# Design review of a nanobody against a DUF3168 domain-containing protein

Target, a DUF3168 domain-containing protein: MKSDGAIKTDVYRYINESGFMNNVNGKLSKTMRPHNSHKEDVVISILANEGTQLQTAIINVNIYIQDQDVDGQFEENTIRVDEICKLAWNLLETFRTSEYAAHAIEQRVYATSTGEHVINNQVEYKLIND

Starting nanobody, numbered sequentially along the chain: EVQLQASGGGFVQPGGSLRLSCAASGYSIRFIAIGWFRQAPGKEREFVSAISAADSSTTYYADSVKGRFTISRDNSKNTVYLQMNSLRAEDTATYYCAPVGIYGPNNIRPKDDYWGQGTQVTVSS

This is the structural model for those sequences.
């Protein structure tokens, strides 16, 4: 059985080594965004970690995209969001090592109260029995 | 950070062609949008072209190069190319490639201010 921290580290290592962070101007974190960040941060968190015979977890990979100013109104930057959505799905759709297998289940985009949109990727992580 | 190396520059006659390469070492470009920029002496650096990582058919060009330059990506060779045709004197510059964020057709931003070495393109009779 792996702890929440160990599972997040596995996902962190995968994302960090993929080169994906070169598409964004923020930081990759296993806990929280840097204080007062307005950058395109990527945050890994655990939604659920079930300790059945075959350990599974649901992980959130959240990516923050700043809204754009359109004639004095802030709104979703759909070009930027769409680009990152496609890249994130391609990255997270399926990945594995000898220790685990993971795949994306769902991707959602929602507005925040802070002038951003979050790309939420839900990833199922399964520990490989050995 | 990803380290990208531009190469393939040289001297060429007006109307000629040249292909620039942007190769990464130590990292895969599979998930990286890449742009080309150029700077002539005494002028500001300007955007030339960019290619999406998510969709290699999604490409962007400065108006001054549309129809003459073609950007492409070969992930198996970890390289982005800029095919430059119908070259003109005003294309003379040092060309740089860099990871970019795509925020719109007129809003393609390099990730940081580090450009590395470029490759010189000189178009002259």
């Amino acid at each position: 059985m792996k702890s929440d921290g160990a599972i997040k580290t596995d996902v962190y290592r995968y994302i960090n080594e993929s080169g994906f962070m070169n598409n964004v101007n923020g930081k990759l974190s296993k806990t929280m965004r840097p204080h007062n960040s307005h950058k395109e941060d990527v945050v890994i968190s655990i939604l659920a970690n079930e300790g059945t015979q075959l350990q599974t977890a649901i992980i959130n990979v959240n990516i923050y995209i700043q809204d754009q100013d359109v004639d004095g109104q802030f709104e979703e930057n759909t070009i930027r969001v769409d680009e990152i959505c496609k890249l994130a799905w391609n990255l997270l759709e399926t990945f594995r090592t000898s220790e685990y297998a993971a795949h994306a289940i769902e991707q959602r985009v929602y507005a925040t109260s802070t002038g951003e949109h979050v790309i939420n990727n839900q990833v199922e992580y399964k520990l490989i029995n050995d | 950070e990803v380290q990208l190396q531009a190469s393939g520059g040289g001297f060429v006659q007006p109307g000629g062609s040249l292909r620039l390469s942007c190769a990464a070492s130590g990292y895969s470009i599979r998930f990286i949008a890449i742009g080309w920029f150029r700077q002539a002496p005494g002028k500001e650096r300007e955007f030339v072209s960019a290619i999406s990582a998510a969709d290699s058919s999604t490409t962007y060009y400065a108006d001054s190069v549309k129809g003459r330059f073609t950007i492409s990506r070969d992930n198996s060779k970890n390289t982005v190319y800029l095919q430059m045709n119908s070259l003109r004197a005003e294309d003379t510059a040092t060309y740089y490639c860099a990871p970019v964020g795509i925020y719109g057709p007129n809003n393609i931003r390099p990730k940081d201010d580090y450009w590395g070495q470029g490759t010189q393109v000189t178009v002259s009779s």

All structures and binding outcomes described here were computed predictions, not measurements.

1. Carrying asparagine in place of Ala33 in CDR1, the binder was predicted to bind about as well as its parent, the starting design. Residue 33 kept its backbone hydrogen bond to target Asn23 and added a hydrogen bond to target Glu83. Contacts also appeared elsewhere with target Gly19, Asn22 and Asn90, while binder Ala53 left target Leu87. These shifts brought no net benefit, and the parent was kept.

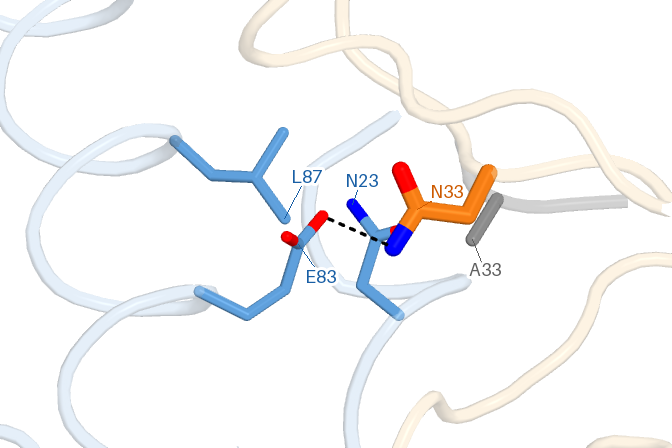
Asparagine (orange) in place of Ala33 (gray), with target Asn23, Glu83 and Leu87 in blue. Dashes in these pictures mark polar contacts in a single prediction; some don't hold up in repeat predictions, and the text doesn't count them.

2. Judged against the parent, proline in place of Ser52 in CDR2 greatly diminished predicted binding. The serine had hydrogen-bonded to target Glu83, whereas the variant could not be placed reliably on the target. The missing bond need not have been the cause, since proline also restricts the backbone and may have distorted the loop.

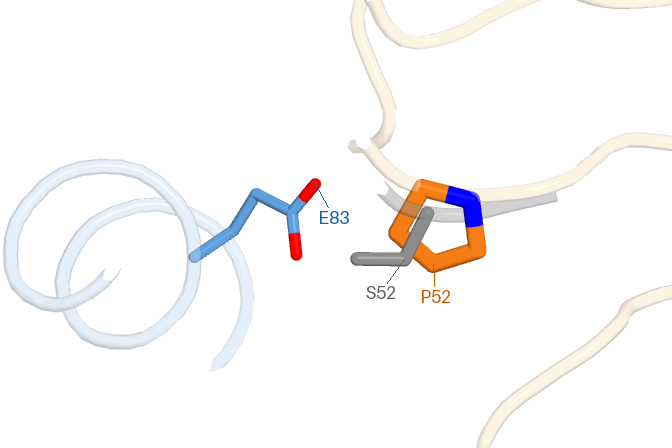
Proline in place of Ser52, overlaid on the parent's pose beside target Glu83.

3. The variant with methionine in place of Ile32 in CDR1 was modelled to perform on par with the parent and was not adopted. Both side chains rested against target Asn22, suggesting that this contact did not depend on isoleucine's branched shape.

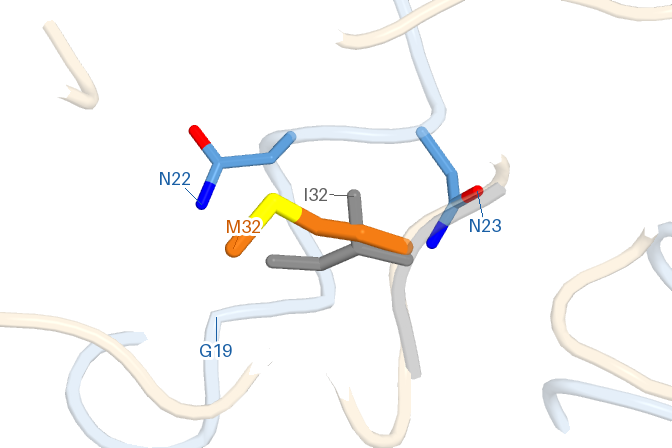
Methionine in place of Ile32, with target Gly19, Asn22 and Asn23.

4. With tyrosine in place of Ala53 in CDR2, the binder was severely impaired in predicted binding relative to the parent. Alanine's methyl group had lain against Leu87 on a target helix. No dependable binding arrangement emerged for the variant, possibly because there was too little room for an aromatic ring.

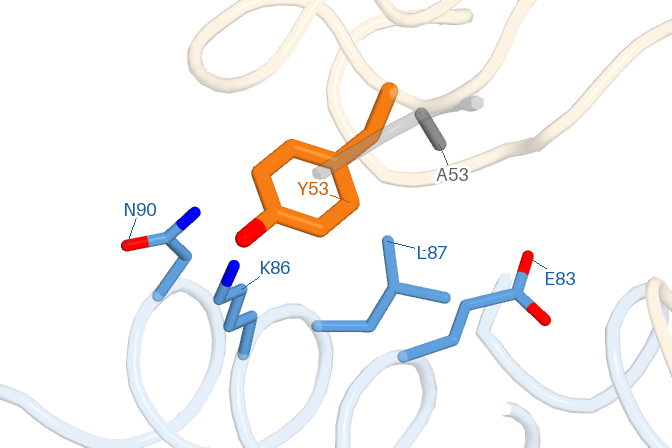
Tyrosine in place of Ala53, with target Glu83, Lys86, Leu87 and Asn90.

5. Compared with the parent, glutamate in place of Ile102 in CDR3 conferred much weaker computed binding. Isoleucine had only grazed target Ile79, Arg80 and Glu83, yet the replacement left the binder's position uncertain. A negative charge near target Glu83, or the cost of partly burying it, may have outweighed any attraction to target Arg80.

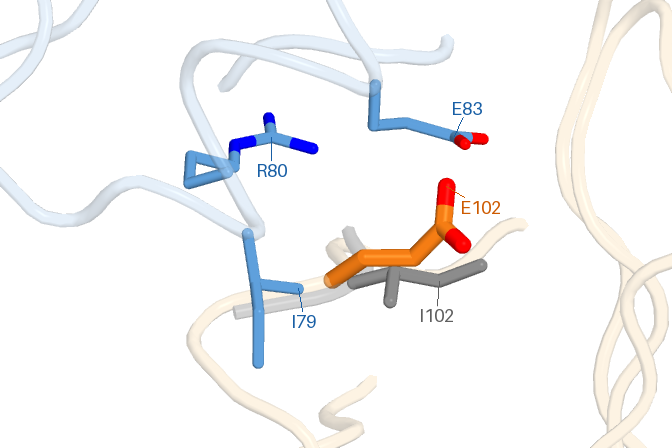
Glutamate in place of Ile102, overlaid on the parent's pose beside target Ile79, Arg80 and Glu83.

6. The variant with histidine in place of Tyr103 in CDR3 was predicted to perform far worse than the parent. Tyrosine had packed against and hydrogen-bonded to target Glu40 and Arg80, while its backbone bonded to target Asn77. Histidine yielded no trustworthy complex, perhaps because its smaller ring could not span the same partners.

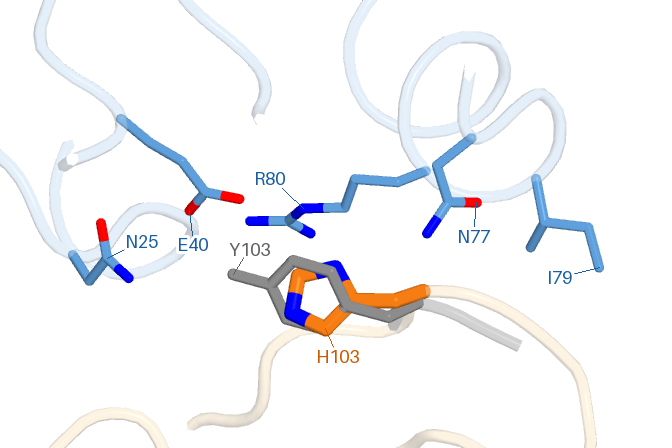
Histidine in place of Tyr103, overlaid on the parent's pose beside target Asn25, Glu40, Asn77, Ile79 and Arg80.

7. Carrying serine in place of Tyr103, the binder was expected to bind far more weakly than the parent, and its placement was unresolved. Serine retained a hydroxyl, but probably held it too close to the backbone to reach target Glu40 and Arg80, and it offered no ring for packing.

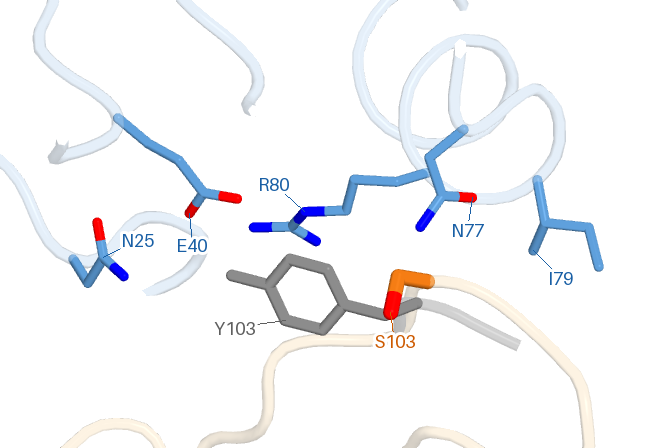
Serine in place of Tyr103, overlaid on the parent's pose beside target Asn25, Glu40, Asn77, Ile79 and Arg80.

8. Set against the parent, tryptophan in place of Ala54 in CDR2 diminished predicted binding. Tryptophan kept alanine's packing with target Lys86 and Leu87 and extended it to Glu83, while binder Tyr27 met target Gly19. The added contacts did not explain the decline, although a bulky ring may have hindered hydration of the charged helix surface.

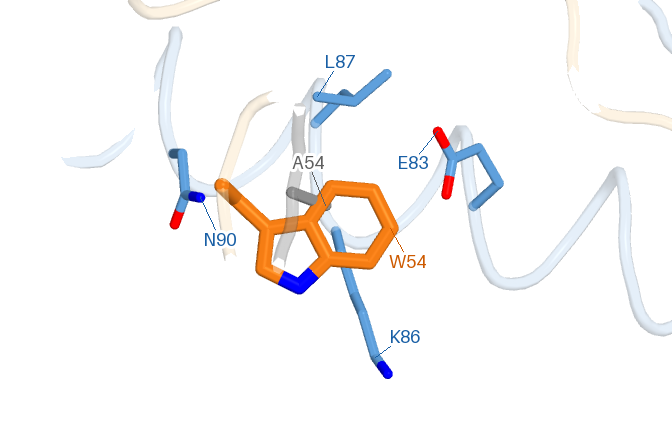
Tryptophan in place of Ala54, with target Glu83, Lys86, Leu87 and Asn90.

9. The variant with glutamine in place of Tyr103 fared far worse than the parent in modelled binding. No reliable interface succeeded tyrosine's contacts with target Glu40, Asn77 and Arg80. Glutamine can donate and accept hydrogen bonds, so that ability alone appeared insufficient here.

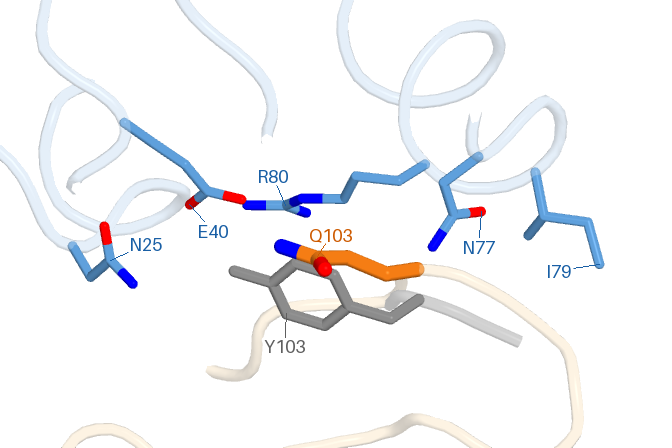
Glutamine in place of Tyr103, overlaid on the parent's pose beside target Asn25, Glu40, Asn77, Ile79 and Arg80.

10. With isoleucine in place of Tyr103, the binder fell far below the parent in predicted binding and had no convincing bound position. Hydrophobic bulk alone seemed a poor match for target Glu40 and Arg80. Together, the replacements at this position suggested a need for tyrosine's combination of reach, flat ring and polar tip.

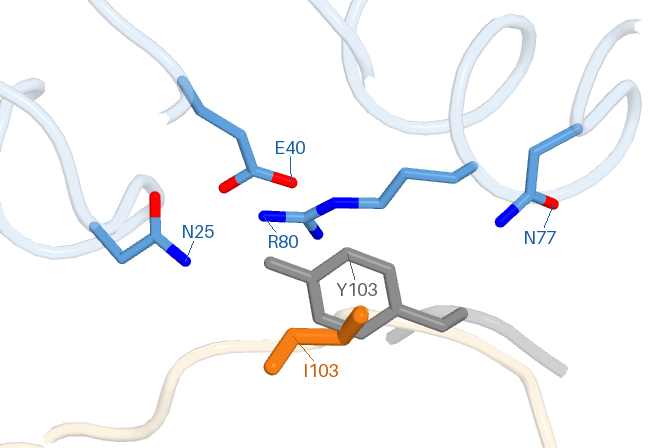
Isoleucine in place of Tyr103, with target Asn25, Glu40, Asn77 and Arg80.

11. Judged against the parent, leucine in place of Gly101 in CDR3 improved predicted binding. Glycine had merely brushed target Asn23 and Arg80, whereas leucine nestled against target Asn23, Val24 and Asn25, where a helix gave way to a loop. Binder Tyr27 also gained contact with target Gly19. Leucine probably filled space that glycine had left empty, and this variant became the parent.

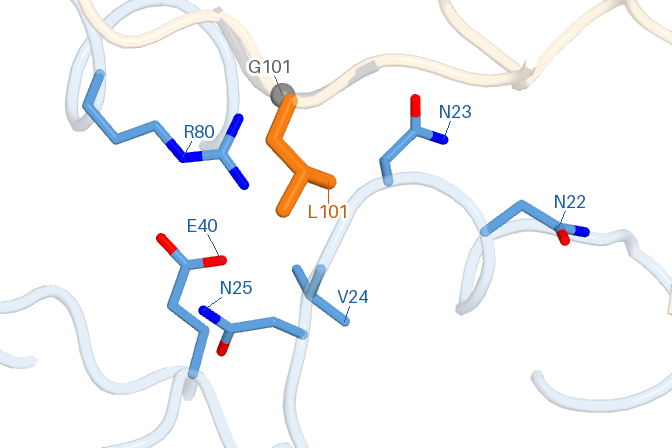
Leucine in place of Gly101, with target Asn22, Asn23, Val24, Asn25, Glu40 and Arg80.

12. The variant with asparagine in place of Ala33, now alongside Leu101, was predicted to outperform the parent. As before, residue 33 kept its backbone bond to target Asn23 and gained a hydrogen bond to target Glu83, whose carboxylate is a natural partner for an amide. Binder Pro99 also settled against target Asn22. The contacts did not establish why a previously neutral replacement now helped, but Leu101 may have steadied the interface enough for the bond to count. This variant became the parent.

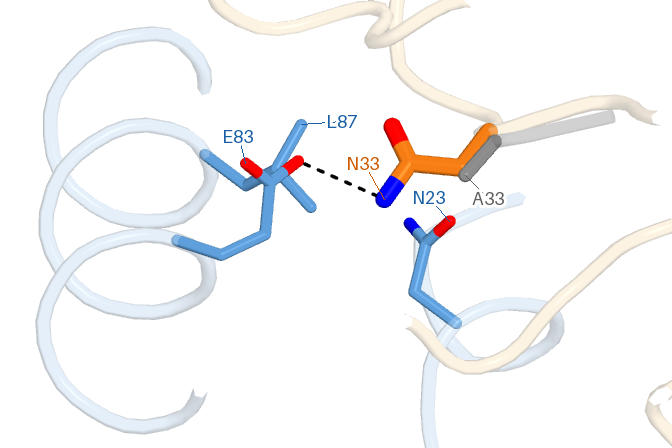
Asparagine in place of Ala33, with target Asn23, Glu83 and Leu87.

13. Carrying glycine in place of Ser52, the binder was essentially unchanged from the parent in computed binding. Residue 52 lost its hydrogen bond to target Glu83 and made no lasting contact, while binder Asn33 and Lys111 gained packing with target Leu87 and Asn22, respectively. The bond seemed dispensable, at least with Asn33 present, which fitted a backbone explanation for proline's effect. Ser52 was retained.

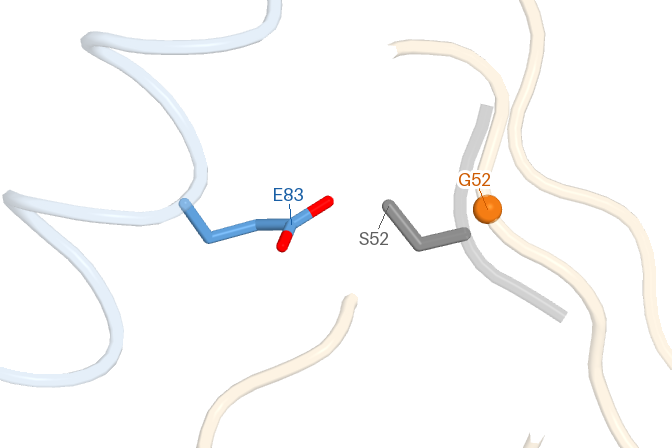
Glycine in place of Ser52, with target Glu83.

14. Relative to the parent, isoleucine in place of Gly104 in CDR3 reduced predicted binding. Despite its size, isoleucine only skimmed target Ile79, as glycine had. Binder Tyr103 gained a hydrogen bond to target Asn25, and target Asn22 gained packing from binder Lys111 but lost it from binder Ile32. These exchanges gave no clear cause, though the loop may have needed glycine's backbone freedom.

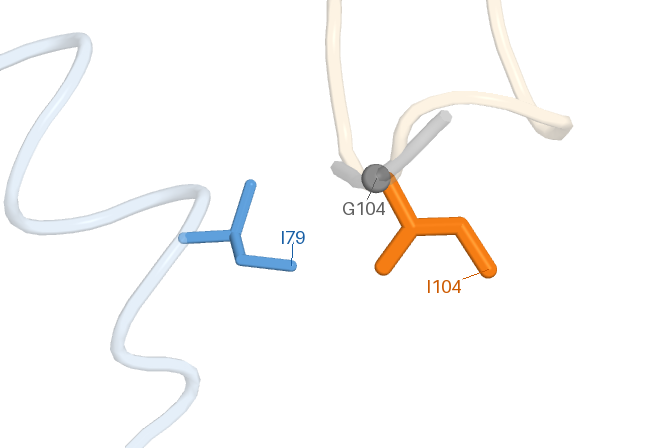
Isoleucine in place of Gly104, with target Ile79.

15. The variant with tyrosine in place of Asn33 was modelled to bind less well than the parent. Tyrosine preserved the bonds to target Asn23 and Glu83, added one to the Glu83 backbone, and pressed against Glu83 and Leu87. However, binder Phe31, Ser52 and Pro99 lost their respective contacts with target Ser18, Glu83 and Asn22. The larger side chain may have made its gains by displacing the surrounding interface.

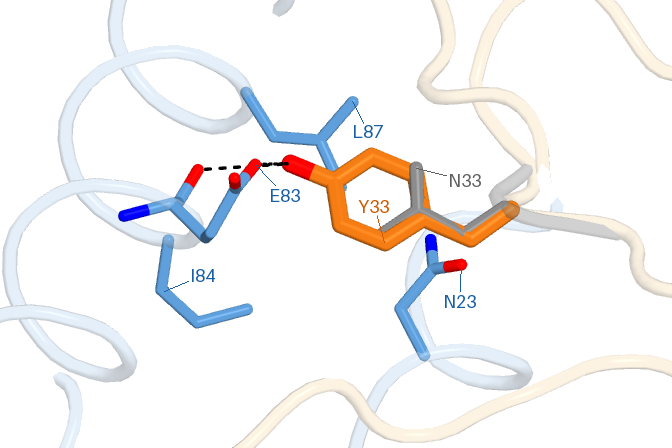
Tyrosine in place of Asn33, with target Asn23, Glu83, Ile84 and Leu87.

The best design was variant 12, with asparagine in place of Ala33 and leucine in place of Gly101. It was predicted to bind far better than the starting nanobody, and its interface was modelled with confidence.

Final nanobody: EVQLQASGGGFVQPGGSLRLSCAASGYSIRFINIGWFRQAPGKEREFVSAISAADSSTTYYADSVKGRFTISRDNSKNTVYLQMNSLRAEDTATYYCAPVLIYGPNNIRPKDDYWGQGTQVTVSS

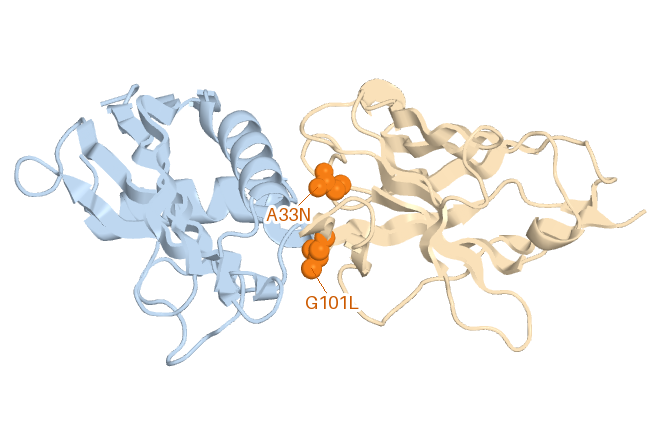
The whole final complex, with the target pale blue, the binder pale orange and the side chains that differ from the start as orange spheres.

The predictions favored a binder that bridged the target's Glu17 to Val24 stretch and the helix bearing Arg80 to Leu91. On the first, binder Val2, Tyr27, Ile32 and Pro99 supplied packing, Lys111 bonded to the target backbone, and the backbones of Phe31 and Asn33 bonded to target Asn23. On the helix, binder Phe31, Ala54 and Ile102 supplied packing, while Asn33 and Ser52 hydrogen-bonded to target Glu83. The clearest preferences in the binder were tyrosine at 103 against target Glu40 and Arg80, a space-filling hydrophobic side chain such as leucine at 101 and, alongside it, a compact hydrogen-bond donor at 33.

Small residues were favored at binder positions 53, 54 and 104, while methionine at 32 and glycine at 52 were tolerated. The predictions argued against proline at 52, a negative charge at 102, every tested replacement of Tyr103, and large aromatic rings at 33, 53 or 54, even where they added contacts.